# Editing a minibinder against a Boletales UBC core domain-containing protein

The surface that the binder covered was built around one helix of the target, a UBC core domain-containing protein from Boletales. This helix displayed a strip of largely nonpolar side chains, bordered by polar and charged residues from the helix itself and from nearby loops. The binder was a helical miniprotein of 93 residues. None of the designs was made or assayed, and all structures and effects on binding are predictions.

Target sequence: MVDPSSVCDASSLNPTTRVALSFEYASLRYNKHCPSGMYITPTPDSVLVWDGVLFVHKGYYAGSVLKFTITFPDKYPDMPPTVRFLTDVFHPLVETRTGLLNLMARFRPWRSTEHRVHDILHFTKALFKVAVLDRINELDVVNKEAFK

Starting binder sequence: GWEEFVRAFLKALSGDVDDEDILKEILSNLRRLGITNVTKKELREILKVIKTFFKDEFAEAAAEDDDEDEDEIAFKLAKEFVKIMVDVLLEAQ

Predicted structure:
Amino acid sequence: MVDPSSVCDASSLNPTTRVALSFEYASLRYNKHCPSGMYITPTPDSVLVWDGVLFVHKGYYAGSVLKFTITFPDKYPDMPPTVRFLTDVFHPLVETRTGLLNLMARFRPWRSTEHRVHDILHFTKALFKVAVLDRINELDVVNKEAFK
Amino acid sequence: GWEEFVRAFLKALSGDVDDEDILKEILSNLRRLGITNVTKKELREILKVIKTFFKDEFAEAAAEDDDEDEDEIAFKLAKEFVKIMVDVLLEAQ
């Protein structure tokens, strides 16, 4: 059970990070930068953890409903968030035991003034397209069984 | 008033966020709104972050509608952005 006094403790977070997260969410919610078929909402537990759902309509994963979280570091946007799939995903860039997506396959390096959450979301959605799967670099693979 | 606040905010986003007169004016408006726990250094950092979002959204809005006056687009966007900033800072206080 989480400590109720720590739930939504956004007041202790650096104001710059709080503002950055609010603008990121507004970009997705109100400025239509969220990829189609993908739905993102902050969790009630923390402003640093967002729930996501992806509906896959085509390709090898067609019909899948993929649940994931985005976890932001305290120093966002200076440091990138992490994406963790909660649904069991058999994919070359997703670590089987943790569900962690290898974002370094795309963001080498993360550039705080250029890269946005919607870039991460578009990358995440694109991973399940056949053309993208066929072009995955072996050096980026974290699940070799799925790569085969 | 409010329009002057939005225009000062827009000047910071369009130009140099280090302009002391502009920072002082924005900070004064924040304090008038009851936001008293934000330092000038923190405000500068906040405006730098907001500026990166503003550039992206302004470029997209200007490209999408070539008939609309760019100054009107910028002011309208700045007005939306100042509301978001103020709401976040009030909630944190």

In the starting model, the binder met the target with its third and fourth helices. From helix 3, Ile46, Val49, Ile50 and Phe53 covered the target's Pro15, Thr16, Val19, Ala20, Phe23 and Glu24. The binder's Thr52, Phe53 and Asp56 gathered around target Arg116, while its Glu57 and Glu60 formed hydrogen bonds to target His33. From helix 4, Phe81 and Ile84 rested against target Phe23, Val88 against target Arg18 and Val19, and Ala92 against target Arg18.

Each variant was made from the best design so far, called the parent, and was compared with it.

## Helix 4 and the target's Phe23

The edit F81L, in binder helix 4, left computed binding about where it was. Phe81 had lain against target Phe23, and the smaller leucine did the same, which suggested that this contact did not require an aromatic ring.

Elsewhere, the binder's Thr52 and Asp56 lost their hydrogen bonds and salt bridge to target Arg116. Binder Phe53 gained a backbone hydrogen bond to that arginine and a contact with target Ala20, and binder Val49 reached target Pro77. These gains and losses may have offset one another. The starting design remained the parent.

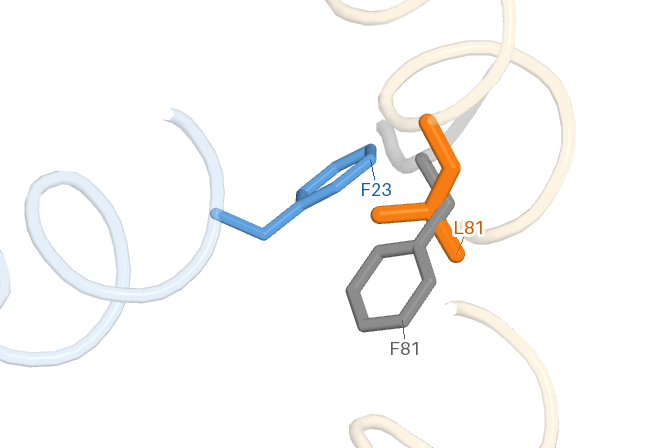
The F81L edit beside target Phe23, with the old side chain in gray, the new one in orange and the target residue in blue. Only one of the repeated predictions is pictured each time, with dashes for its possible hydrogen bonds; some don't hold up in repeat predictions, and the text doesn't count them.

E91A, near the end of helix 4, made no appreciable difference to the score. Neither the glutamate nor the alanine held a lasting contact with the target, so trimming away the charged group apparently cost this interface little and added little. The edit was not kept.

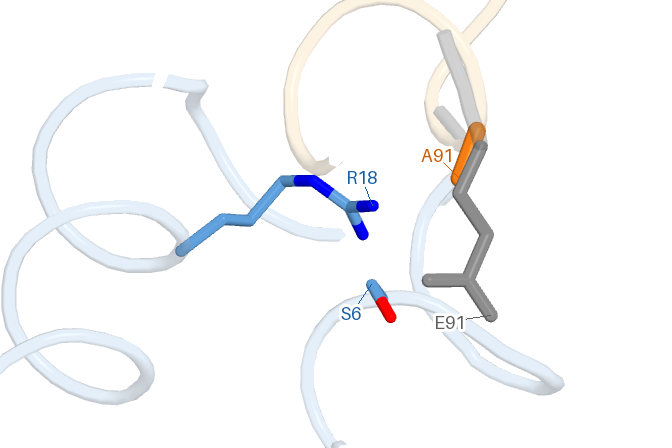
The E91A edit, shown with target Ser6 and Arg18.

F81N was favored by the calculation. Asparagine at this helix 4 position still touched target Phe23, as phenylalanine had, and the only other change in contacts was the loss of the hydrogen bond from binder Glu57 to target His33. The contacts did not explain the gain. A small polar amide might suit a partly exposed site better than phenylalanine or leucine, but that was only a possibility. This variant became the parent.

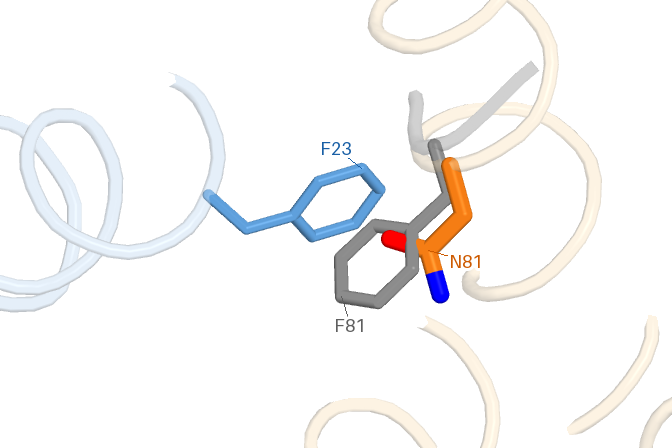
The F81N edit next to target Phe23.

## Helix 3 along the target's helix and loops

E57Y, in binder helix 3, was expected to hurt binding. In the parent, Glu57 only grazed target Phe23 and Asn31. Tyrosine reached further, lying against the target's Ser27, Asn31 and His33 and forming a hydrogen bond to Ser27.

A fuller set of contacts therefore did not mean a better design. Covering polar groups with a bulky ring can deprive them of water, and the new hydrogen bond may not have repaid that cost. Glu57 was retained.

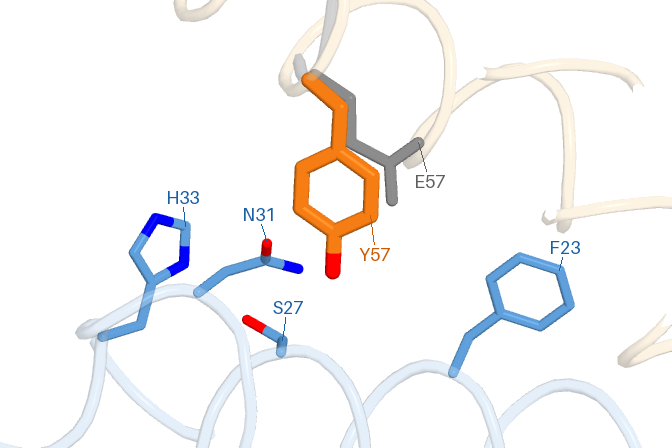
The E57Y edit with target Phe23, Ser27, Asn31 and His33.

With F53V, computed binding went down. Phe53 projected from helix 3 and spanned target Phe23, Glu24 and Arg116, linking the target's helix to a neighboring loop. Valine kept only the contact with Phe23, and binder Thr52 also lost a hydrogen bond to target Arg116.

An aromatic ring offers a broad, flat face to other rings and to the planar end of an arginine. A short, branched side chain probably could not replace that shape, and the parent kept Phe53.

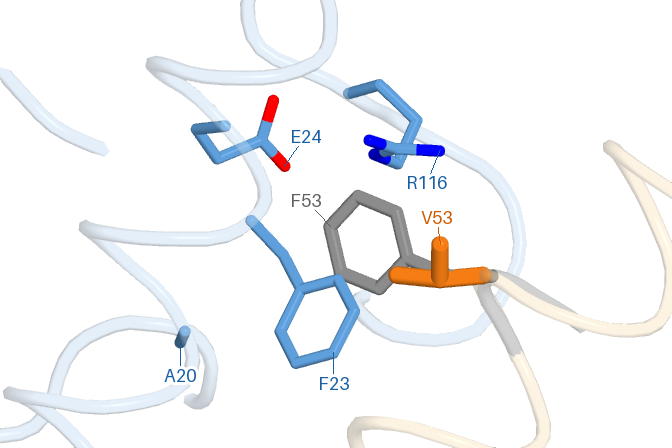
The F53V edit among target Ala20, Phe23, Glu24 and Arg116.

The I50L variant, edited one turn earlier on helix 3, was inferior by the score. Leucine touched target Val19 and Phe23 just as isoleucine had. Around it, binder Phe53 picked up target Ala20 and binder Leu89 picked up target Val19, but binder Thr52 gave up a hydrogen bond to target Arg116.

Leucine and isoleucine have the same size and differ in where they branch. That difference may have altered how the helix settled, at the expense of the polar contact nearby. The edit was dropped.

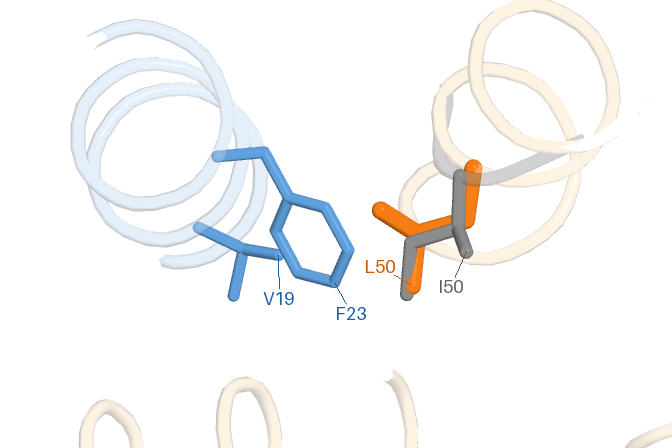
The I50L edit against target Val19 and Phe23.

## Helix 4 around the target's Ser22

I84K was strongly disfavored by the calculation. Ile84, on helix 4, had rested against the ring of target Phe23. With lysine there, the binder could not be placed reliably on the target, so no new contacts could be read. A likely reason was that the edit removed nonpolar packing and brought a charge to a hydrophobic patch, where it would be poorly solvated. Ile84 stayed.

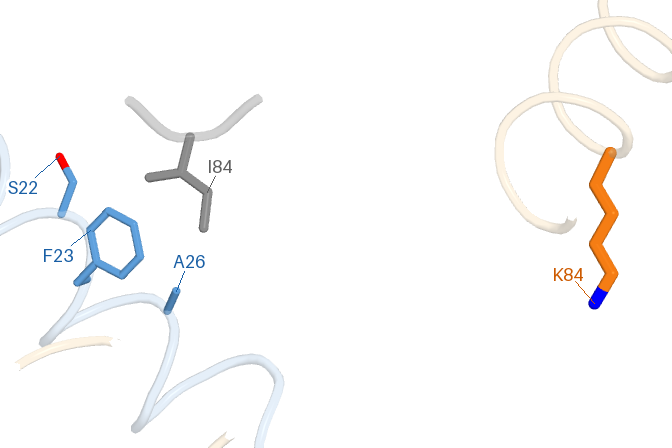
The I84K variant laid onto the parent's pose, with target Ser22, Phe23 and Ala26.

V88T, one turn further along helix 4, sent computed binding up by a large margin. Valine had touched target Arg18 and Val19. Threonine preserved those contacts and also reached target Ser22, to which it formed a hydrogen bond. In addition, binder Ile84 now met target Ser22, and binder Leu89 met target Val19.

Threonine has nearly the shape of valine, with a hydroxyl in place of one methyl group. It probably succeeded by giving the serine a polar partner while conserving the existing fit. This variant, carrying F81N and V88T, became the parent.

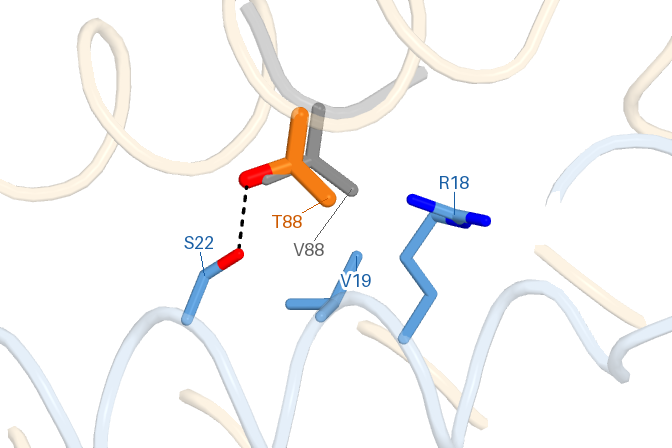
The V88T edit with target Arg18, Val19 and Ser22.

## The early turns of helix 3 and the target's Pro15

E42P was expected to hurt binding severely. Glu42, early in binder helix 3, had leaned on target Pro15, whereas the proline variant gave no dependable model of the complex. Proline lacks the backbone amide hydrogen used in helical hydrogen bonds and restricts the backbone's angles, so it may have distorted this part of the binder. The edit was discarded.

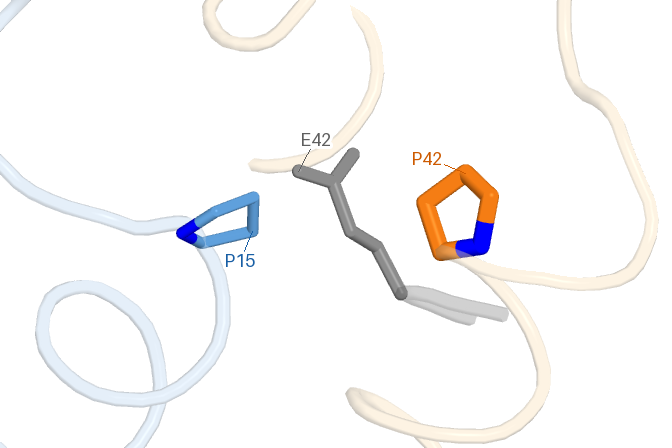
The E42P edit near target Pro15.

E42N, at the same position, scored about level with the parent. Asparagine only brushed target Pro15 and Thr16, in place of the glutamate's firmer contact with Pro15. Since losing the charge and loosening the contact mattered so little, the proline result seemed more likely to reflect the backbone than a need for glutamate. The parent was unchanged.

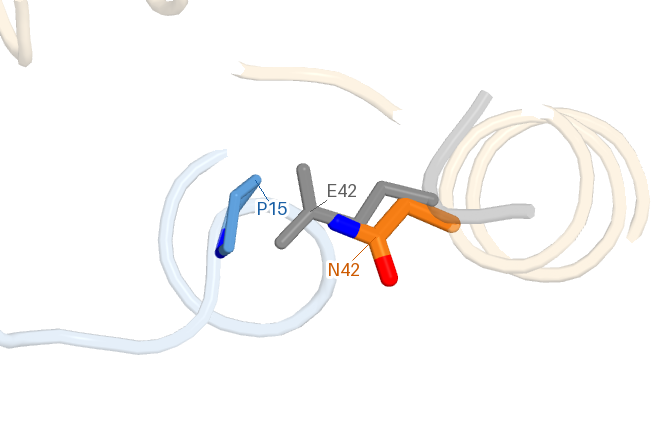
The E42N edit near target Pro15.

With I46P, computed binding fell steeply. Ile46 had covered target Pro15, Thr16 and Val19 at one end of the nonpolar strip, and the variant had no trustworthy bound arrangement. Proline here could both kink helix 3 and remove a well-placed hydrophobic side chain, and this variant could not separate those effects. Ile46 was kept.

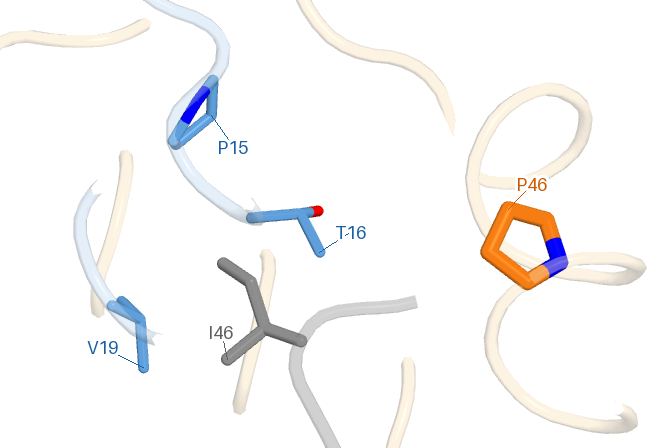
The I46P variant laid onto the parent's pose, with target Pro15, Thr16 and Val19.

## The center of the interface and its rims

E60M in helix 3 and N81D in helix 4, made together, were heavily disfavored by the calculation. In the parent, Glu60 formed a hydrogen bond to target His33 and Asn81 lay against target Phe23. The variant's position on the target was too uncertain to assign contacts.

Methionine is a poor substitute for a carboxylate as a hydrogen bond partner, and aspartate would set a full negative charge beside a nonpolar ring. Either edit or both could have been responsible, and neither was carried forward.

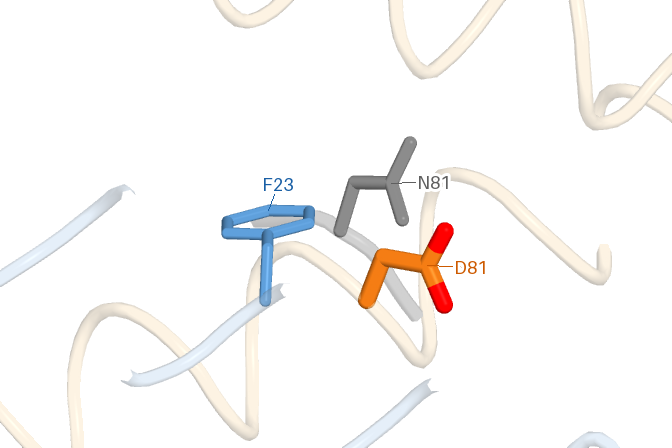
The N81D edit beside target Phe23, with the variant laid onto the parent's pose.

The F53L variant was far inferior by the score. Leucine still reached target Phe23 and Arg116 but no longer touched Glu24. The polar network around target Arg116 also came apart, as binder Thr52 lost its hydrogen bonds and binder Asp56 its salt bridge.

Together with the valine result, this suggested that hydrophobicity alone was insufficient at position 53. The flat ring may have helped to hold the arginine where its polar partners could reach it. The edit was not adopted.

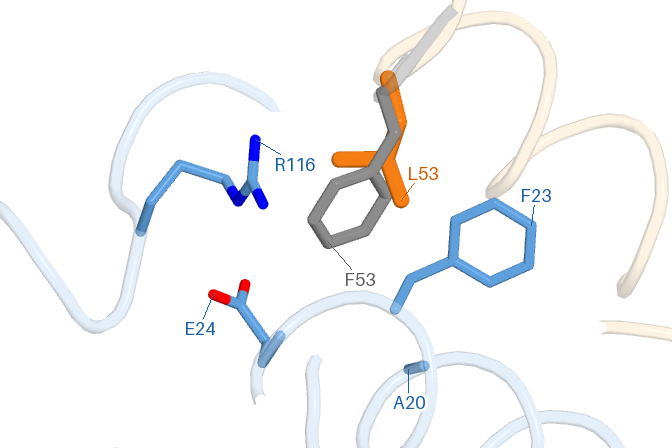
The F53L edit among target Ala20, Phe23, Glu24 and Arg116.

The combination of F53Y in helix 3 and A92M at the end of helix 4 was expected to help binding. Tyrosine kept the ring's contacts with target Phe23, Glu24 and Arg116 and added a hydrogen bond to Glu24. Methionine kept the alanine's contact with target Arg18 and extended to Pro15. Elsewhere, binder Glu91 formed a salt bridge with target Arg18, binder Val49 traded target Pro77 for Thr16, and binder Leu89 left target Val19.

Each edit preserved what was present and added to it, one through a hydroxyl and the other through a longer nonpolar chain. Neither was tried alone, so the gain could not be assigned to one of them. Both passed into the new parent.

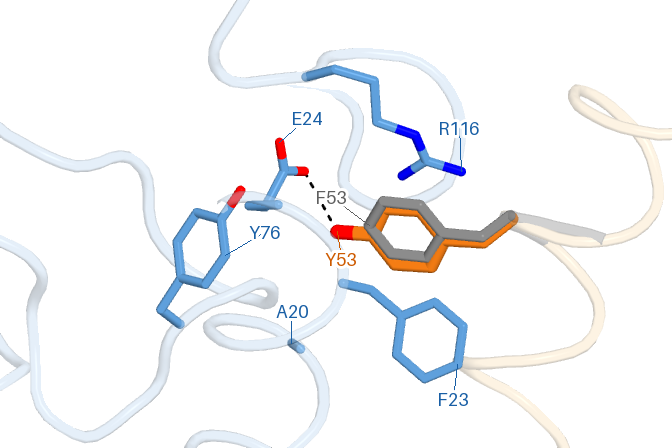
The F53Y edit with target Ala20, Phe23, Glu24, Tyr76 and Arg116.

When Y53K and N81H were combined, computed binding went down sharply. The binder shifted on the target. Lys53 made only a glancing contact with target Glu24, in place of the tyrosine's packing and hydrogen bond, and His81 had no persistent partner where asparagine had met target Phe23. Binder Thr52 also lost its contact with target Thr113 and its hydrogen bonds to Arg116.

Lysine might seem a natural match for Glu24, but it removed the ring and brought a positive charge to a site bordered by Arg116. That reading agreed with the other results at position 53, although the histidine could also have contributed. Both edits were set aside.

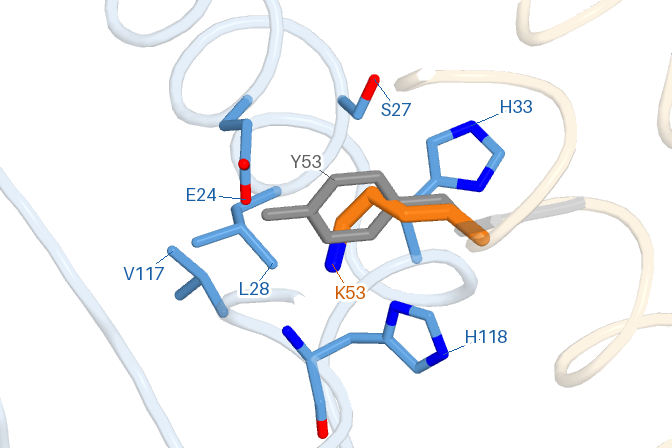
The Y53K edit, with the parent binder laid onto the new pose and target Glu24, Ser27, Leu28, His33, Val117 and His118 drawn.

E42D, early in helix 3, was neither favored nor disfavored by the calculation. Aspartate retained the negative charge on a shorter side chain and only skimmed target Pro15 and Thr16, where glutamate had rested on Pro15. As with asparagine, a looser contact at this rim appeared to matter little. The parent kept Glu42.

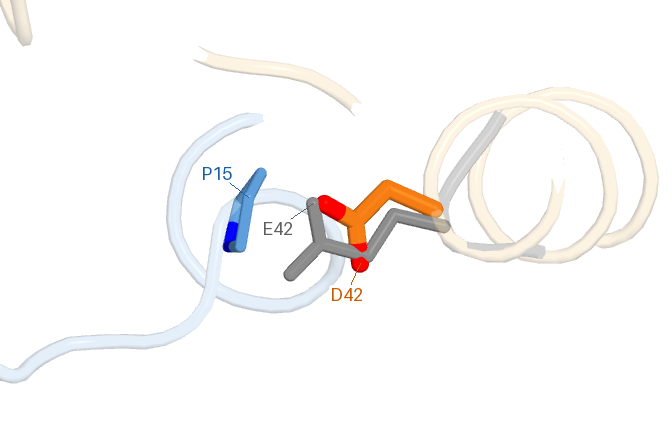
The E42D edit near target Pro15.

## The whole interface

The best design overall carried F53Y, N81 from the F81N edit, V88T and A92M. It was far superior to the starting design by the score, and its interface was predicted with confidence.

Final binder sequence: GWEEFVRAFLKALSGDVDDEDILKEILSNLRRLGITNVTKKELREILKVIKTYFKDEFAEAAAEDDDEDEDEIAFKLAKENVKIMVDTLLEMQ

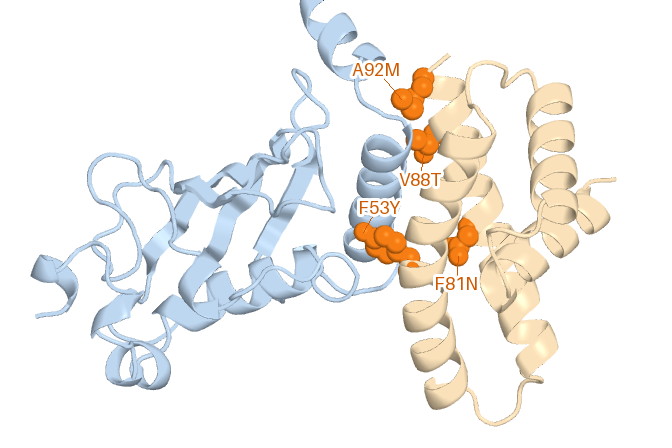
The final complex, with the target in pale blue, the binder in pale orange and the side chains that differ from the start as orange spheres.

The predictions favored a binder that covered the target's nonpolar strip, from Pro15 through Val19 to Phe23, with closely fitted hydrophobic side chains. The binder's Ile46, Val49, Ile50 and Ile84 filled this role, and even leucine was an inferior substitute at position 50. Binder position 53 did best with an aromatic ring among target Phe23, Glu24 and Arg116, alongside the polar contacts from binder Thr52 and Asp56 to that arginine.

Around this core, the calculation preferred small, neutral polar residues at two binder sites: threonine at 88, within hydrogen bonding reach of target Ser22, and asparagine at 81. Binder Tyr53 and Met92 were favored as a pair. At the rims of the best model, binder Glu60 met target His33 and binder Glu91 met target Arg18, while binder position 42 accepted glutamate, aspartate or asparagine about equally.

The predictions argued against proline at binder positions 42 and 46, lysine at 84, tyrosine at 57 and loss of the ring at 53, as well as the pairs E60M with N81D and Y53K with N81H. On the whole, they favored preserving the helices and the shape of the core while offering well-placed partners to the target's polar groups beside it.